Biochemist: This site on a GNAT family N-acetyltransferase mixes oily side chains with arginines and an acidic loop rich in glycine and proline. How does a minibinder cover the grease while satisfying the polar groups beside it?

The target is: MNEHWQTSDWDLMDGETLLGRLTGYDVDQPRFLLRFAPTPAWEPIRPLFDAFAALRGPDPEGTAMMRVLRPIRDLGLTLVPAGGGTPLTEYILTIDGDEARLRY

The starting binder, 77 residues long, is: MMKKEIKALHEFSRAALEDPGENLVPFIIFVDYAYKYELVPEEFMPILEKIVNESNKKKILKLAEEIVEVYKRRYGQ

A model of the two together, with the target as the first chain:
């Protein structure tokens, strides 16, 4: 019997602009583990996600978290399923280099 | 006792309950950090553990209600 993991592939979009592609390779419930392949459009946005990935505790009032999260949320980025379907608007995505984790 | 962390947890919980569309994601992220770094007293930690392992939005919001109830019982608010 073959072990065949169901993977999810997503396009990370800034409006009509593709920032990068996410290819699922594993699941660590409730999280999906993905490889991230950026386009050149990702580079201006990368520092925001780098800051989020670099967050360290303790952050007792969540102030540092909200400071780095707010600019990302203001971008209004969407995750579009590679096979088509309804984009995700409520999700938690971390991207650190070519490694990503998604929870929705 | 980590008073400001407990107050922040309460505020994130109430925000998620009042406007889940806007506030559920920040609530989950804060819970992840509070659980990972043990920012809050042990009576909250089982609730946080359930949230970090739960994918169902309605169940997460019910757990946020539990946080508010524990907070009210312990701090009179």
């Amino acid at each position: 019997m073959n072990e065949h993991w169901q993977t999810s592939d997503w396009d990370l979009m800034d409006g009509e602009t593709l920032l990068g592609r996410l290819t699922g390779y594993d699941v660590d419930q409730p999280r999906f583990l993905l490889r991230f392949a950026p386009t050149p459009a990702w580079e201006p946005i990368r520092p925001l996600f780098d800051a989020f990935a670099a967050l360290r505790g303790p952050d007792p009032e969540g102030t540092a978290m909200m400071r780095v999260l707010r600019p990302i949320r203001d971008l209004g980025l969407t995750l579009v399923p590679a096979g088509g379907g309804t984009p995700l608007t409520e999700y938690i995505l971390t991207i650190d280099g070519d490694e990503a984790r998604l929870r929705y | 006792m980590m008073k400001k962390e407990i107050k922040a947890l309460h505020e994130f919980s109430r925000a998620a309950l009042e406007d889940p569309g806007e506030n559920l994601v920040p609530f989950i992220i804060f819970v992840d950090y509070a659980y990972k770094y043990e920012l809050v007293p042990e009576e909250f930690m089982p609730i946080l553990e359930k949230i970090v392992n739960e994918s169902n939005k309605k169940k997460i919001l019910k757990l946020a209600e539990e946080i508010v109830e524990v907070y009210k019982r312990r701090y009179g608010q």

Structural biologist: We can take that position by position, comparing each variant with the best design so far. All the structures and outcomes are computed, and none is confirmed by experiment.

Biochemist: What does E5A do, in the binder's first helix?

Structural biologist: It is predicted to bind better, and becomes the best design so far. Glutamate and alanine both rest against the target's Pro60. Alanine favors a helix and removes a negative charge near the acidic loop, either of which may explain the gain.

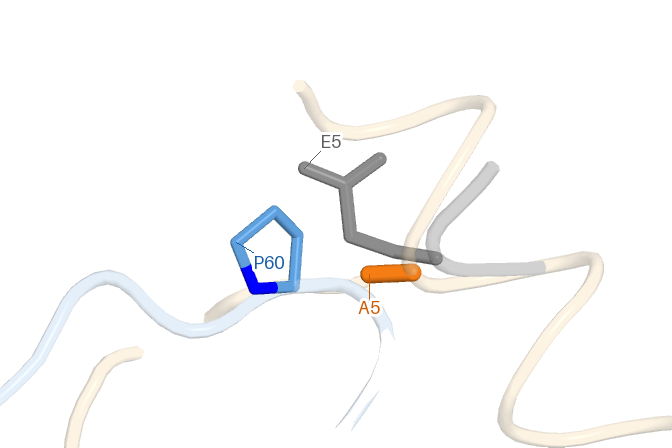
E5A beside target Pro60, with the old side chain gray, the new one orange and the target blue. These views use one predicted model apiece and draw its polar contacts as dashes; the text follows the consensus of the predictions, so the two can differ.

Biochemist: With Ala5 in place, what about V25L in the second helix?

Structural biologist: Predicted binding is about the same, so valine stays. It touches the target's Ile92, while the longer leucine also reaches Glu90 and Tyr91. Covering that extra surface apparently adds little.

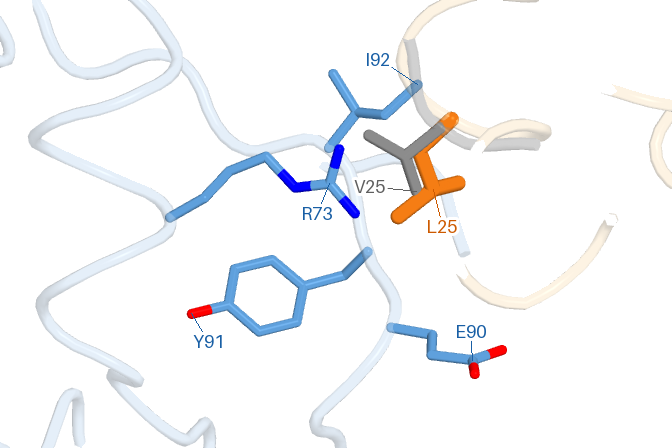
V25L with target Arg73, Glu90, Tyr91 and Ile92.

Biochemist: And E22D, which shortens an acid in that helix?

Structural biologist: The swap is computed to be neutral and is not kept. Both residues hydrogen-bond to the target's Arg73 through their backbone, which need not depend on side-chain length.

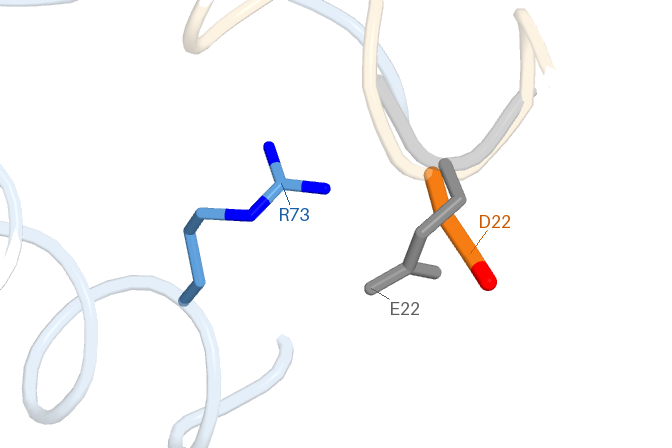
E22D with target Arg73.

Biochemist: How do V25F and I29R fare together?

Structural biologist: That variant is predicted to bind far worse. The binder's Ile29 sits among the target's Phe52, Met65, Leu69 and Ile92. Arginine keeps those neighbors, probably at the cost of burying a charge in grease. Meanwhile, the binder's Phe25 spreads beyond target Ile92 to Glu90, Tyr91 and Tyr104, and binder Pro26 loses touch with target Arg73. This pair alone cannot tell us which swap is responsible.

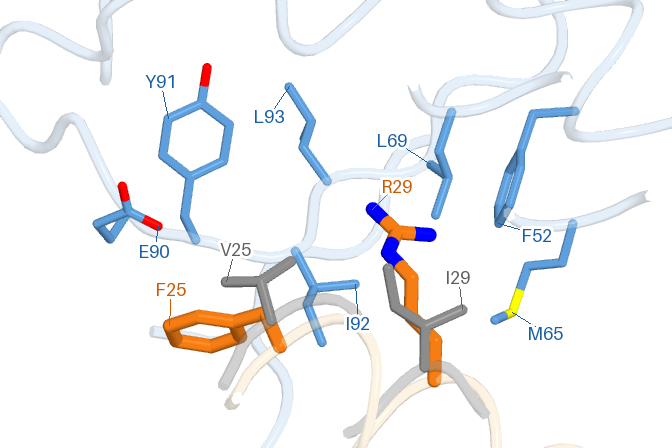
V25F and I29R with target Phe52, Met65, Leu69, Glu90, Tyr91, Ile92 and Leu93.

Biochemist: Suppose we reverse two charges, with E22K and E54K.

Structural biologist: Predicted binding hardly changes, and both glutamates stay. The binder's Lys22 preserves the backbone hydrogen bond to target Arg73. In a binder loop, Glu54 has a backbone bond to target Arg103, whereas Lys54 makes no lasting contact. That bond seems dispensable, at least in this pairing.

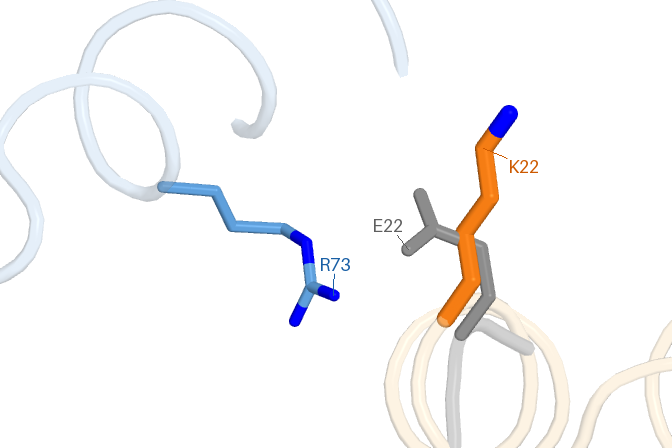
E22K with target Arg73.

Biochemist: What about the opposite reversal, K4D, in the first helix?

Structural biologist: It is expected to bind about as well, so lysine remains. The binder's Lys4 lies against target Glu61, while aspartate only grazes target Pro60. The lysine contact therefore appears to contribute little.

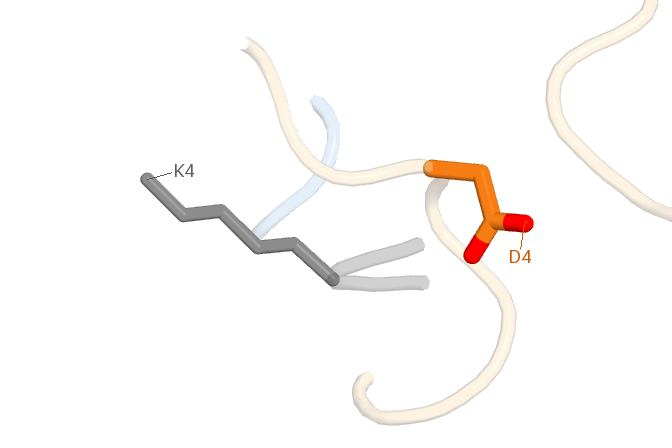
K4D, with the old binder laid onto the new pose and no target residue near enough to draw.

Biochemist: What happens when V25L is paired with I29N?

Structural biologist: Predicted binding is far weaker. The binder's Leu25 again reaches target Glu90, Tyr91 and Ile92, and since that swap is neutral alone, I29N is the likely cause. Asparagine stays beside target Met65, Leu69 and Ile92 but loses Phe52, and its amide presumably gives up water without finding good partners. Elsewhere, binder Ala5 gains a backbone hydrogen bond with target Pro60, and binder Pro26 parts from target Arg73. Neither swap is kept.

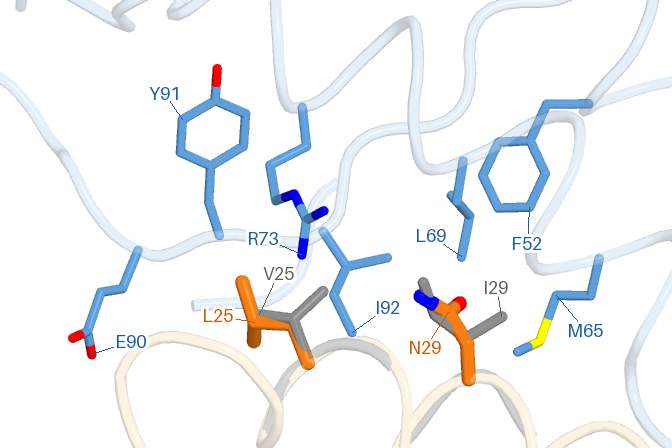
V25L and I29N with target Phe52, Met65, Leu69, Arg73, Glu90, Tyr91 and Ile92.

Biochemist: Further along the second helix, what does Y37E do?

Structural biologist: It is predicted to diminish binding, so tyrosine stays. The binder's Tyr37 lies against target Gly57 and hydrogen-bonds to its backbone, while glutamate finds no stable partner. A glycine leaves its backbone accessible to a ring, and an acid is probably a poor substitute beside an already acidic loop.

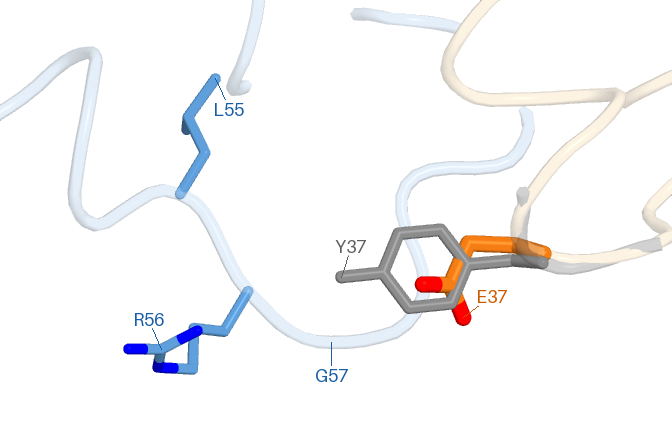
Y37E with target Leu55, Arg56 and Gly57.

Biochemist: And F30M, trading a ring for a flexible chain?

Structural biologist: It is computed to make little difference, and phenylalanine remains. From the second helix, the binder's Phe30 meets target Pro60, Gly62 and Met65. Methionine only brushes the target from Asp59 to Gly62 and at Met65. The contacts don't explain why the looser fit is tolerated.

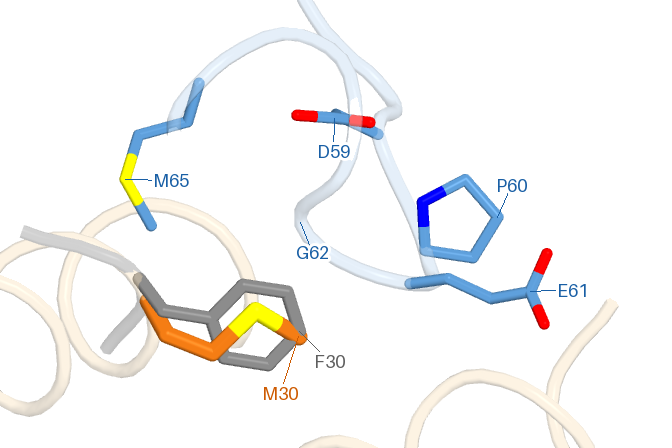
F30M with target Asp59, Pro60, Glu61, Gly62 and Met65.

Biochemist: What if two charged residues turn hydrophobic, with K4L and D32F?

Structural biologist: That is expected to be a far weaker binder, and it is set aside. Beforehand, binder Lys4 touches target Glu61, and binder Asp32, in the second helix, forms salt bridges with target Arg31 and Arg103. The variant cannot be placed reliably on the target, so its contacts are unknown. Losing the salt bridges is a plausible cause, given that position 4 tolerates aspartate, but neither swap is examined alone.

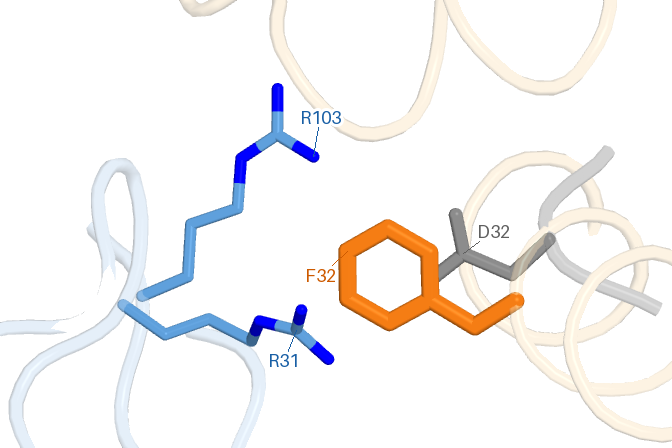
D32F with target Arg31 and Arg103.

Biochemist: How does the second helix take P26L?

Structural biologist: Predicted binding is essentially unchanged, so proline stays. It nestles against target Met66, Leu69 and Arg73, whereas leucine just skims Met65 and Leu69. Binder Glu22 still touches target Arg73 but loses its backbone bond, and binder Val25 leaves target Ile92. The larger side chain seems to rearrange this area without net benefit.

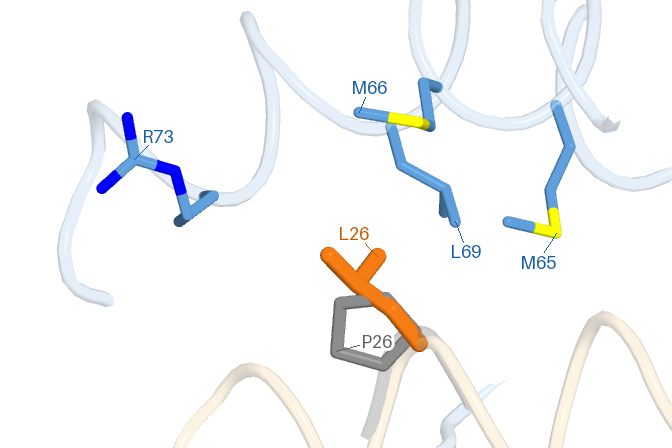
P26L with target Met65, Met66, Leu69 and Arg73.

Biochemist: What about the neighboring swaps D32E and Y33N?

Structural biologist: The pair is predicted to bind far better, and joins Ala5 in the best design so far. The binder's Glu32 keeps the salt bridges to target Arg31 and Arg103. Before the swap, binder Tyr33 hydrogen-bonds to the backbone of target Arg56 and touches Arg56, Gly57 and Asp59. Asparagine instead bonds to the backbone of target Gly57 and Asp59, and lies against Pro58 and Asp59.

Nearby, binder Leu39 gains target Pro60, binder Pro26 gains target Met65, and binder Phe30 trades target Met65 for Glu61. A small amide may fit the loop's backbone more closely than a bulky ring does, though this variant cannot divide the credit between the swaps.

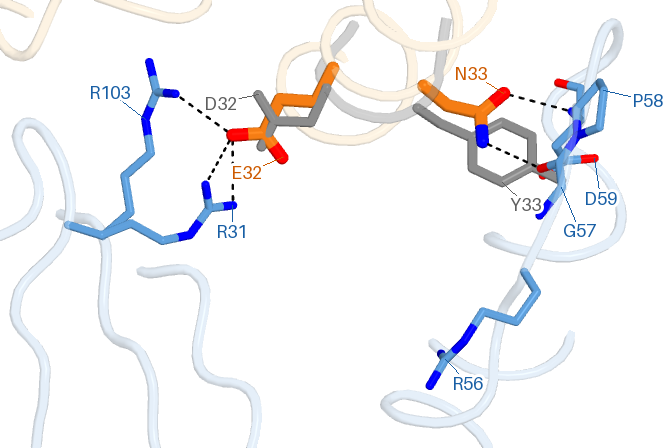
D32E and Y33N with target Arg31, Arg56, Gly57, Pro58, Asp59 and Arg103.

Biochemist: On that background, what does E22Q do?

Structural biologist: It is computed to be neutral and is not carried forward. The binder's Glu22 now has salt bridges to target Arg70 and Arg73. Glutamine gives them up but retains the backbone bond to Arg73, while binder Lys57 stops resting against target Glu90. As with aspartate and lysine at position 22, charge seems to matter little.

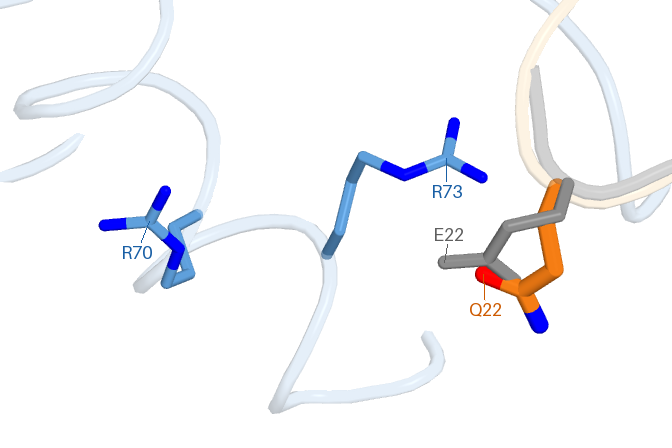
E22Q with target Arg70 and Arg73.

Biochemist: And V25P with I28T, both in the second helix?

Structural biologist: The variant is predicted to bind about equally well, so neither is adopted. Proline keeps valine's contact with target Ile92, and threonine keeps isoleucine's with Ile92 and Arg103. The binder's Pro26, Ile29 and Lys57 lose their packing against the target's Met66, Leu69 and Glu90, respectively, so the interface appears to absorb some loosening.

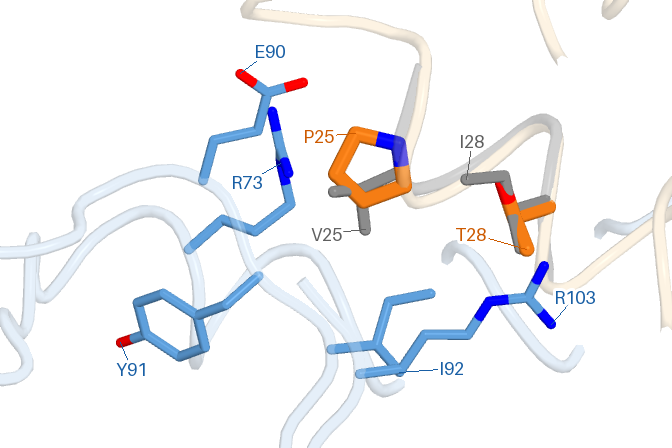
V25P and I28T with target Arg73, Glu90, Tyr91, Ile92 and Arg103.

Biochemist: What comes of I28V with E32D, which restores the original acid?

Structural biologist: Predicted binding stays level, and the best design so far stands. Valine touches target Ile92 but no longer Arg103, and binder Pro26 loses target Met65. Aspartate still bridges target Arg31 and Arg103. Either acid seems to serve, which points to Y33N as the main source of the earlier gain, although the accompanying I28V makes that comparison imperfect.

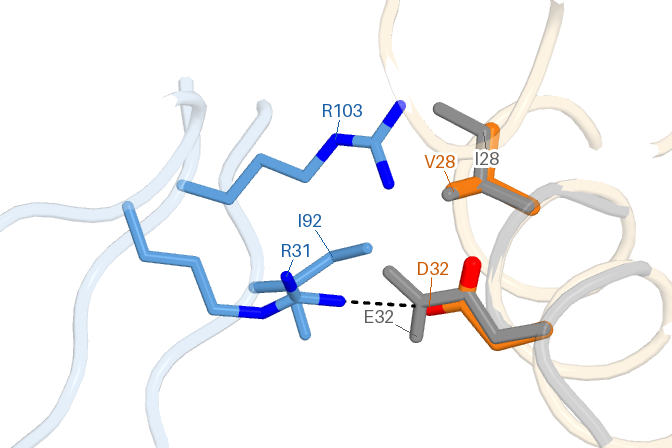
I28V and E32D with target Arg31, Ile92 and Arg103.

Biochemist: What does I29R do by itself?

Structural biologist: It is computed to be unfavorable, so isoleucine stays. Arginine remains against target Phe52, Met65 and Ile92 but loses Leu69, and binder Pro26 loses target Met65. Together with the asparagine variant, this suggests that the patch favors a nonpolar partner. The drop is smaller than with V25F alongside, but the background differs too.

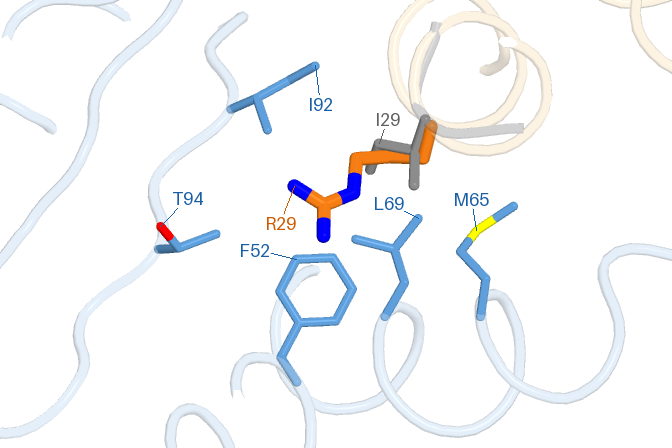
I29R with target Phe52, Met65, Leu69, Ile92 and Thr94.

Biochemist: Which design ranks highest overall?

Structural biologist: The one carrying E5A, D32E and Y33N. It is predicted to bind far better than the start, and its interface is modelled with confidence.

Its sequence is: MMKKAIKALHEFSRAALEDPGENLVPFIIFVENAYKYELVPEEFMPILEKIVNESNKKKILKLAEEIVEVYKRRYGQ

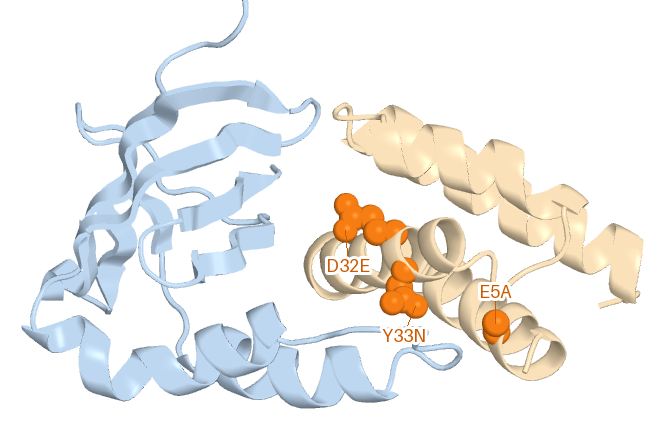
The whole final complex, with the target pale blue, the binder pale orange and the side chains that differ from the start as orange spheres.

Biochemist: So what does this target want from a binder?

Structural biologist: The predictions favor an interface carried by the binder's second helix. At position 29, they favor a nonpolar side chain, here isoleucine, against target Phe52, Met65, Leu69 and Ile92. At 32, an acid of either length pairs with target Arg31 and Arg103. Asparagine at 33 and tyrosine at 37 hydrogen-bond to the backbone of the target's acidic loop, and in the first helix alanine at 5 is preferred to glutamate beside target Pro60.

Binder positions 4, 22, 25, 26, 28, 30 and 54 each tolerate at least one swap, with no predicted gain. The things to avoid are a polar or charged residue at 29, an acid in place of the tyrosine at 37 and, less certainly, a hydrophobic replacement for the acid at 32.